# Single-residue changes in a nanobody designed against a bacterial anti-sigma factor antagonist

Target, a bacterial anti-sigma factor antagonist: MKIKTQEYDELTVVELQGEMTSDFTEMLRNTLENVVSKRKPGIILDMSQVAFVDSKGLELLLWARDYSNENSCAFKVAGLTENCEKILEITGLYKEFDKYAELSQAVRSMA

Starting nanobody (VHH), numbered sequentially along the chain: QVQLQESGGGLVQPGGSLRLSCAASGTDFEGLILGWYRQAPGKERELVASIFGESWTNYAESVEGRFTISRDNVKNTLYLQMNSLKPEDTAMYYCRDFVHDSWGQGTQVTVSS

Predicted complex (target, then binder):
Amino acid sequence: MKIKTQEYDELTVVELQGEMTSDFTEMLRNTLENVVSKRKPGIILDMSQVAFVDSKGLELLLWARDYSNENSCAFKVAGLTENCEKILEITGLYKEFDKYAELSQAVRSMA
Amino acid sequence: QVQLQESGGGLVQPGGSLRLSCAASGTDFEGLILGWYRQAPGKERELVASIFGESWTNYAESVEGRFTISRDNVKNTLYLQMNSLKPEDTAMYYCRDFVHDSWGQGTQVTVSS
């Protein structure tokens, strides 16, 4: 799993590539904690290159949403793949995240 | 790969109870996203319930309040407690692992007077 961050004045884009599984959740948690500490209005998690998510990945997403909100940081998800979107549906989490089909839509929503 | 084996199905009267089990092998059970599906004759398979983590659960509207999904990470086993069974619950019940897209062979539940 690869993680890239792009910092802007009003938001951070966190680009993910690979599988959001237990082997990589600690690295992503540490990255998200650091990003939220910058106290920008929002974070966008770009999941367009994430092929799979497991149970630990879902727990991390829920944690990331709650942690961001507790620190007055909007948490948005962009570009869910078909597999990840289906997993959110079957687990009853589809409506629990602020989702956008494309990164550009999520960026515009921060206006 | 994950191998899944259901058990606990049978014949039961309306209003009765059954507990289904699904033994999992071959992988990290705690990392799985698991669920129960059912298929009645002539109908499509439908999601009954799902679970991930310790207690993150989701239920189909038709079974909410009557069925309880749970897991035992020591025994690597998924459960479905079915209470207040109705004839409409008659179906083949399957467990599924969504991480590896694996299915069990199924166990029959028949609710009839």

All structures and binding effects described here are computational predictions rather than measurements.

## Step 1. F52E

The predicted effect of F52E on binding is detrimental, and the starting design remains the reference. In CDR2, binder Phe52 rests against target Ser55, Leu58, Glu59, Leu62, Thr91 and Leu93. Glutamate hydrogen-bonds to Ser55 but gives up Leu62 and Leu93 and brings its negative charge near Glu59. Binder Trp56 gains contacts, while Ser50 and Gly53 each lose one. Lost hydrophobic packing and charge repulsion probably outweigh the gains.

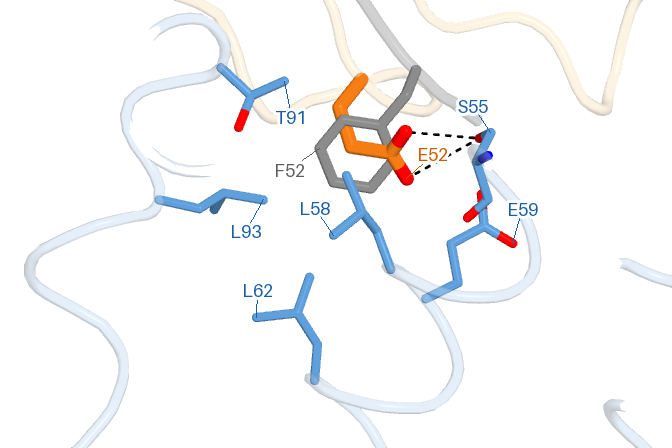
F52E beside target Ser55, Leu58, Glu59, Leu62, Thr91 and Leu93, with the old side chain in gray, the new one in orange and target residues in blue. Only one of the repeated predictions is pictured each time, with dashes for its possible hydrogen bonds; the text counts only contacts that most of the models share.

## Step 2. G31I

Our calculations indicate that G31I favors complex formation, and it is carried forward in the new reference. This CDR1 position forms a backbone-to-backbone hydrogen bond with target Ser55 both before and after the change, so the contacts do not explain the gain. One possibility is that replacing flexible glycine steadies the loop in its bound shape.

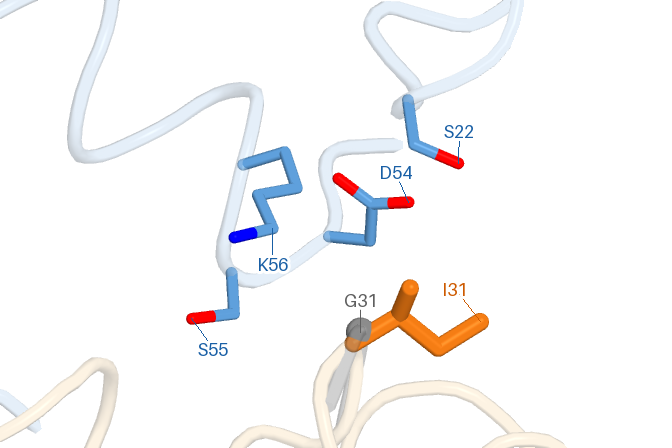
G31I with target Ser22, Asp54, Ser55 and Lys56.

## Step 3. E30Y

According to the prediction, E30Y makes the binder much worse at holding the target, so it is discarded. Binder Glu30, in CDR1, only grazes target Ser55, and tyrosine makes no persistent contact with the target. So small a difference in contacts does not account for so large a loss. Glutamate may contribute indirectly, through its charge or the conformation of the loop.

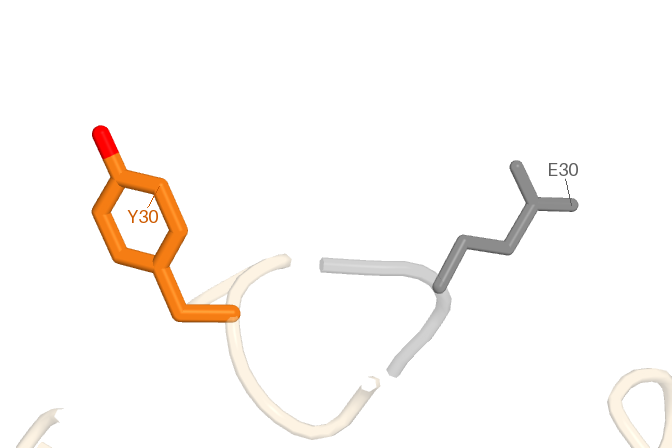
E30Y, with the old binder superimposed on the new pose and no target residue near enough to be drawn.

## Step 4. F52I

In the model, F52I seems to hurt binding severely, and the reference is unchanged. Isoleucine still reaches target Ser55, Leu58, Thr91 and Leu93, but not Glu59 or Leu62. Binder Trp56 picks up target Glu96, while binder Ser50 loses its packing against target Ile90. Hydrophobicity alone appears insufficient: a shorter, branched side chain cannot span the surface that the flat ring covers.

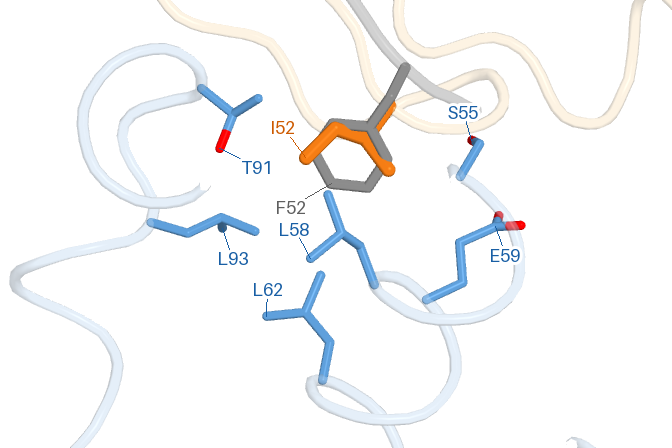
F52I with target Ser55, Leu58, Glu59, Leu62, Thr91 and Leu93.

## Step 5. S50G

In our computational screen, S50G is predicted to weaken binding greatly and is not kept. Binder Ser50, in CDR2, lies against target Ile90 and hydrogen-bonds to its backbone. Glycine has no side chain for either role. The variant cannot be placed reliably on the target, so its contacts are unknown, but the result suggests that this small polar residue helps anchor the interface.

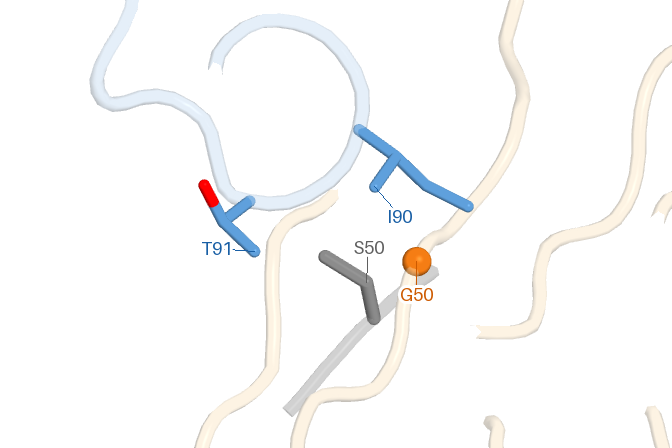
S50G with target Ile90 and Thr91.

## Step 6. I33V

The computed effect of I33V on binding is strongly detrimental, and Ile33 stays. In the reference, this CDR1 residue contacts target Asp54, Ser55, Leu58 and Ile87, bridging two helical segments. Valine is only one carbon smaller, yet the model finds no dependable binding arrangement for it. A close fit that needs the full length of isoleucine is a plausible explanation.

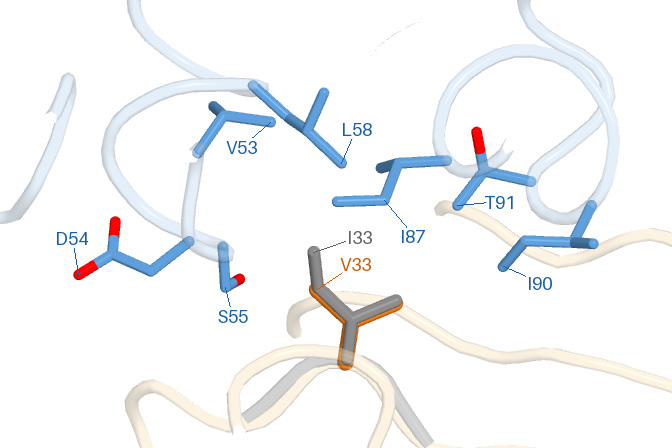
I33V, with the variant superimposed on the earlier design's pose, beside target Val53, Asp54, Ser55, Leu58, Ile87, Ile90 and Thr91.

## Step 7. F52S

Our calculations indicate that F52S strongly disfavors complex formation, so the reference stands. Serine only brushes target Ser55, Leu58 and Thr91 and loses the ring's contacts with Glu59, Leu62 and Leu93. Binder Ser50 again stops packing against target Ile90. As with glutamate and isoleucine, the likely cost is incomplete coverage of the target's leucine-rich patch.

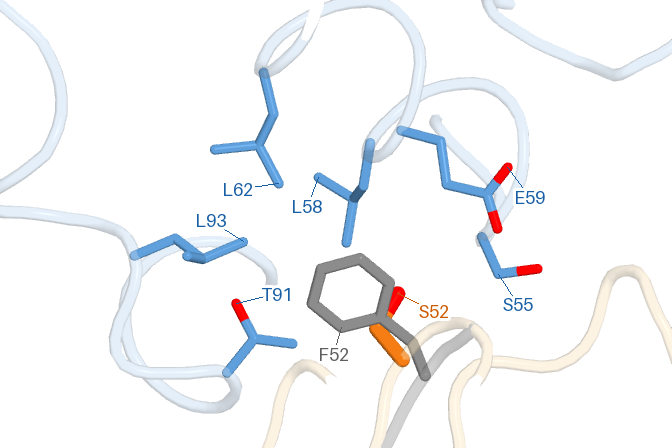
F52S with target Ser55, Leu58, Glu59, Leu62, Thr91 and Leu93.

## Step 8. S50N

According to the prediction, S50N leaves the binder far less able to hold the target, and it is dropped. Asparagine preserves the hydrogen bond to the backbone of target Ile90 but not serine's packing on that residue. Binder framework residue Leu47 also loses Ile90, and binder Asn58 loses target Gly92. The hydrogen bond is evidently not enough, perhaps because the larger amide pushes neighboring contacts apart.

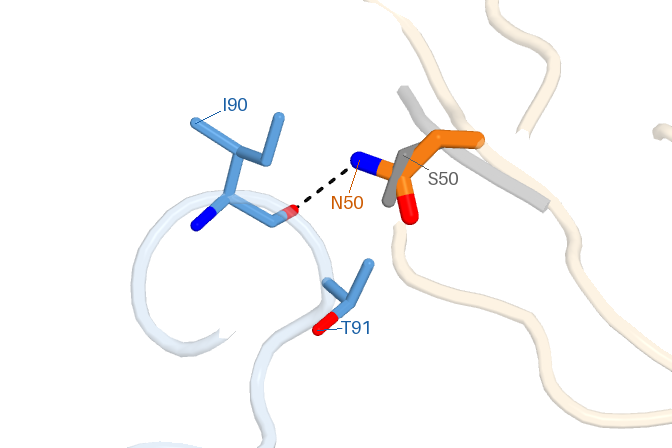
S50N with target Ile90 and Thr91.

## Step 9. V99M

V99M seems to hurt modelled binding and is not retained. In CDR3, binder Val99 sits against Phe52 and Asp54 of a target loop, and methionine touches the same residues. The contacts therefore leave the loss unexplained, although compact valine may be cheaper to hold in place than a long, flexible side chain.

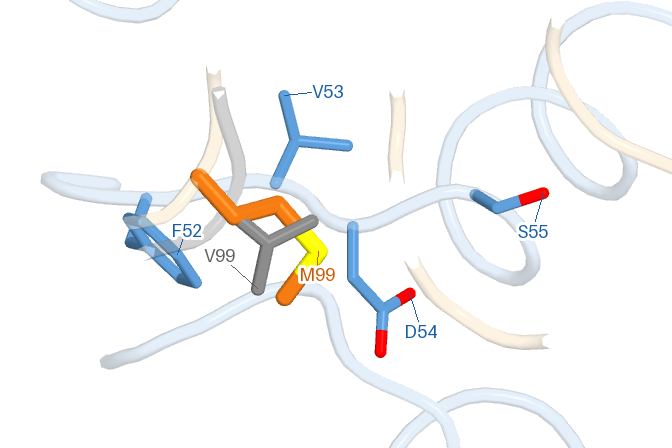
V99M with target Phe52, Val53, Asp54 and Ser55.

## Step 10. S50L

In our screen, S50L is predicted to weaken binding substantially, and Ser50 is kept. Leucine contacts target Ile90 and Thr91 but cannot supply serine's hydrogen bond. Binder Asn58 loses both its own bond to the Ile90 backbone and its contact with Gly92, and binder Phe52 parts from target Glu59. A new backbone hydrogen bond from binder Glu54 to Glu59 does not compensate. Taken with glycine and asparagine, this suggests that the site needs both serine's small size and its hydroxyl.

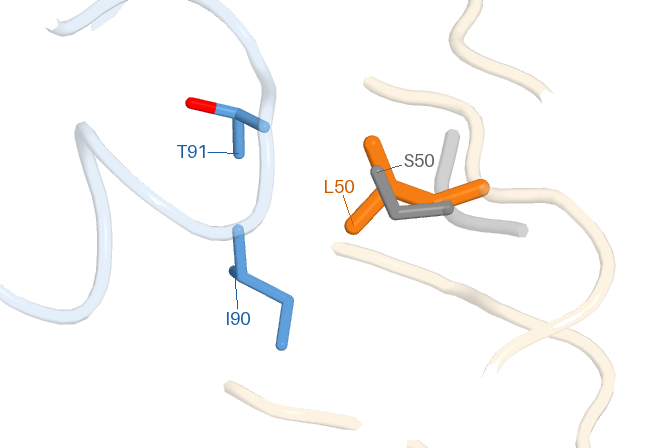
S50L with target Ile90 and Thr91.

## Step 11. I31V

The predicted effect of I31V on binding is essentially neutral, so the reference keeps Ile31. Valine maintains the backbone hydrogen bond with target Ser55 and adds a contact with Asp54. The shortening that is so costly at binder position 33 is tolerated here, consistent with position 31 acting mainly through its backbone.

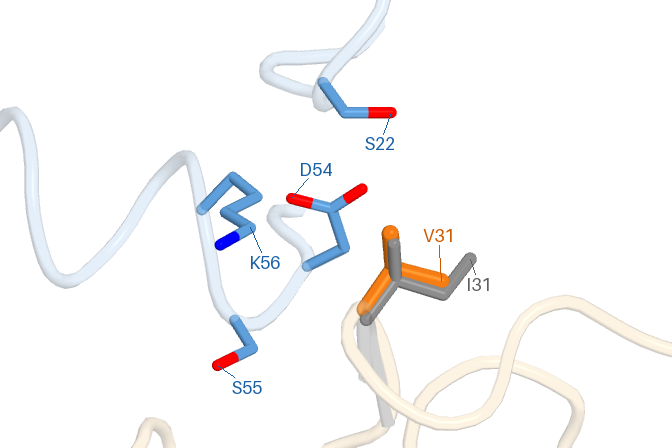
I31V with target Ser22, Asp54, Ser55 and Lys56.

## Step 12. I31L

Our calculations indicate that I31L is roughly neutral toward complex formation, and it is not adopted. Leucine keeps the backbone bond with target Ser55 and also reaches Ser22 and Lys56, without apparent benefit. Isoleucine, valine and leucine perform alike despite different contacts, which suggests that having a side chain in place of glycine matters more than its exact shape.

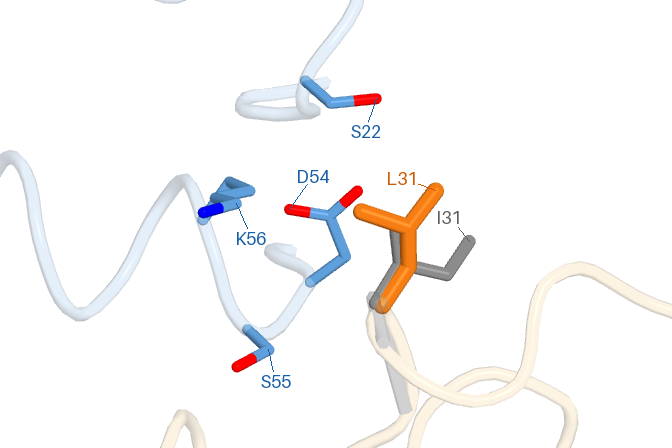
I31L with target Ser22, Asp54, Ser55 and Lys56.

## Step 13. N58L

According to the prediction, N58L makes the binder no better or worse at holding the target, and the reference is retained. Binder Asn58, in CDR2, hydrogen-bonds to the backbone of target Ile90 and contacts Thr91 and Gly92. Leucine trades the bond for packing on Ile90 and keeps the other contacts, while binder Ser50 loses its packing on Ile90. Either the exchange balances out or the bond contributes little.

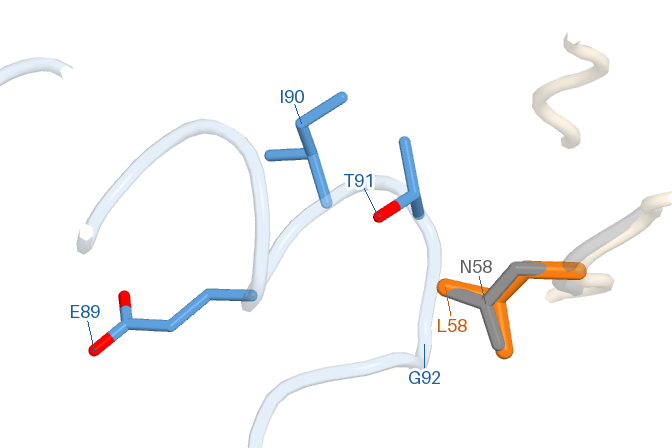
N58L with target Glu89, Ile90, Thr91 and Gly92.

## Step 14. N58H

N58H seems not to matter for computed binding, so Asn58 remains. Histidine lies against target Thr91 and Gly92, as asparagine does, but lacks the hydrogen bond to Ile90 and gains nothing in its place. Together with the leucine variant, this implies that the bond is dispensable. The contact all three residues share, at the end of the target helix, may be sufficient.

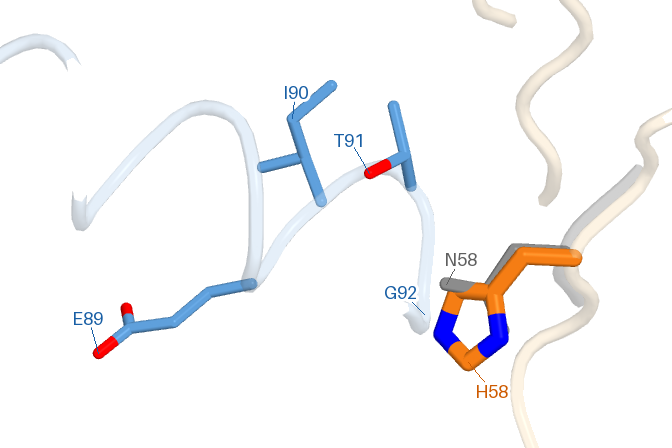
N58H with target Glu89, Ile90, Thr91 and Gly92.

## Step 15. W56H

In our computational screen, W56H is predicted to strengthen binding, and it joins G31I in the new reference. Binder Trp56, in CDR2, rests on target Leu62, whereas histidine only skims Glu59 and Leu62. Because contact decreases, packing does not explain the improvement. A smaller, more polar ring may be better suited to the edge of the hydrophobic patch, near acidic Glu59.

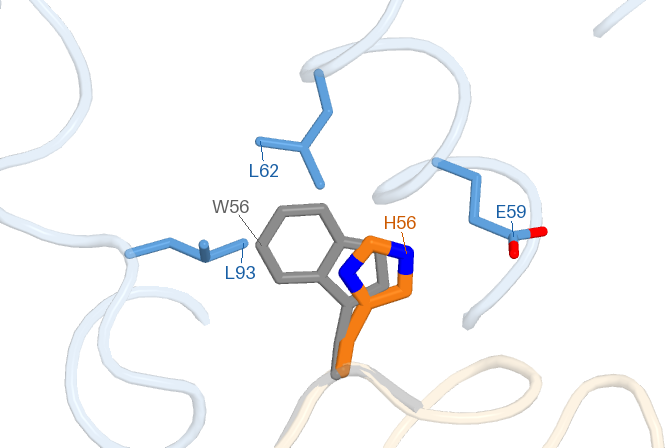
W56H with target Glu59, Leu62 and Leu93.

## Step 16. F52I

The predicted effect of F52I, now made alongside His56, is strongly detrimental, and the reference is unchanged. Here binder Phe52 covers target Leu58, Glu59, Leu62, Thr91 and Leu93. With isoleucine, the model no longer settles on a trustworthy complex. The result agrees with step 4 and suggests that the ring is needed whether position 56 holds tryptophan or histidine.

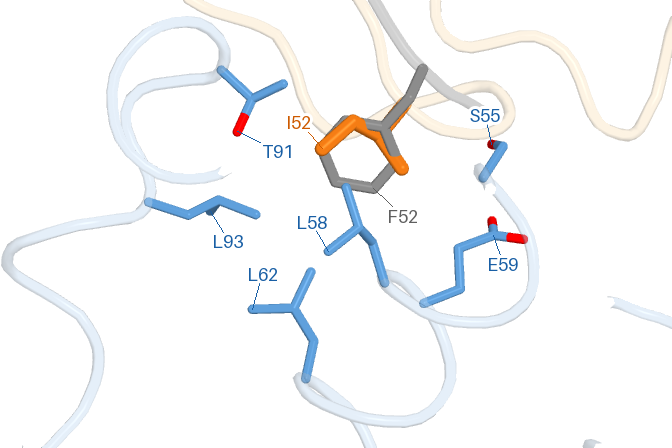
F52I in the His56 background, with target Ser55, Leu58, Glu59, Leu62, Thr91 and Leu93.

## Final design

The best design overall carries G31I+W56H. It is predicted to bind far better than the starting nanobody, and its interface is modelled with confidence.

Final sequence: QVQLQESGGGLVQPGGSLRLSCAASGTDFEILILGWYRQAPGKERELVASIFGESHTNYAESVEGRFTISRDNVKNTLYLQMNSLKPEDTAMYYCRDFVHDSWGQGTQVTVSS

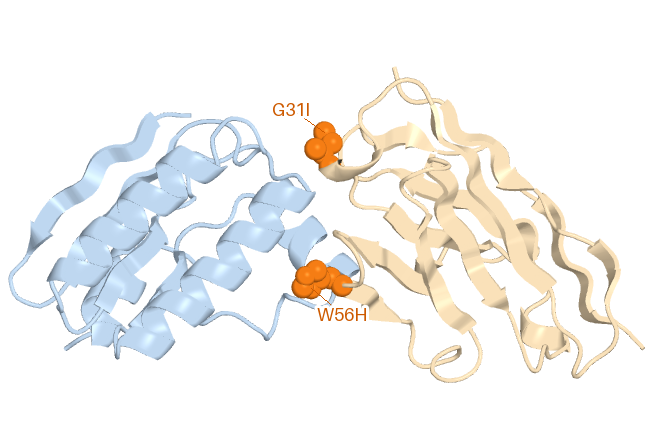
The whole final complex, with the target in pale blue, the binder in pale orange and the side chains that differ from the start as orange spheres.

## What the predictions favor against this target

The predictions favor a closely fitted core built on three binder residues. Phe52 supplies a broad aromatic ring over target Leu58, Leu62 and Leu93. Ile33 provides a full-length branched side chain against target Asp54, Ser55 and Leu58. Ser50 places a small hydroxyl at the backbone of target Ile90. Binder Leu47 and Phe98 also contact Ile90, and the backbone of binder Gly53 bonds to target Ser55, although these positions are untested.

Around this core, the calculations prefer an aliphatic residue to glycine at binder position 31, with the backbone bond to target Ser55 intact. They also prefer histidine to tryptophan at 56 and valine to methionine at 99. Position 58 accepts asparagine, leucine or histidine about equally.

The changes to avoid are replacing the ring at 52 with a smaller or acidic side chain, shortening Ile33, and enlarging or removing the side chain at 50. Tyrosine in place of Glu30 is also strongly disfavored, even though that position makes almost no contact with the target.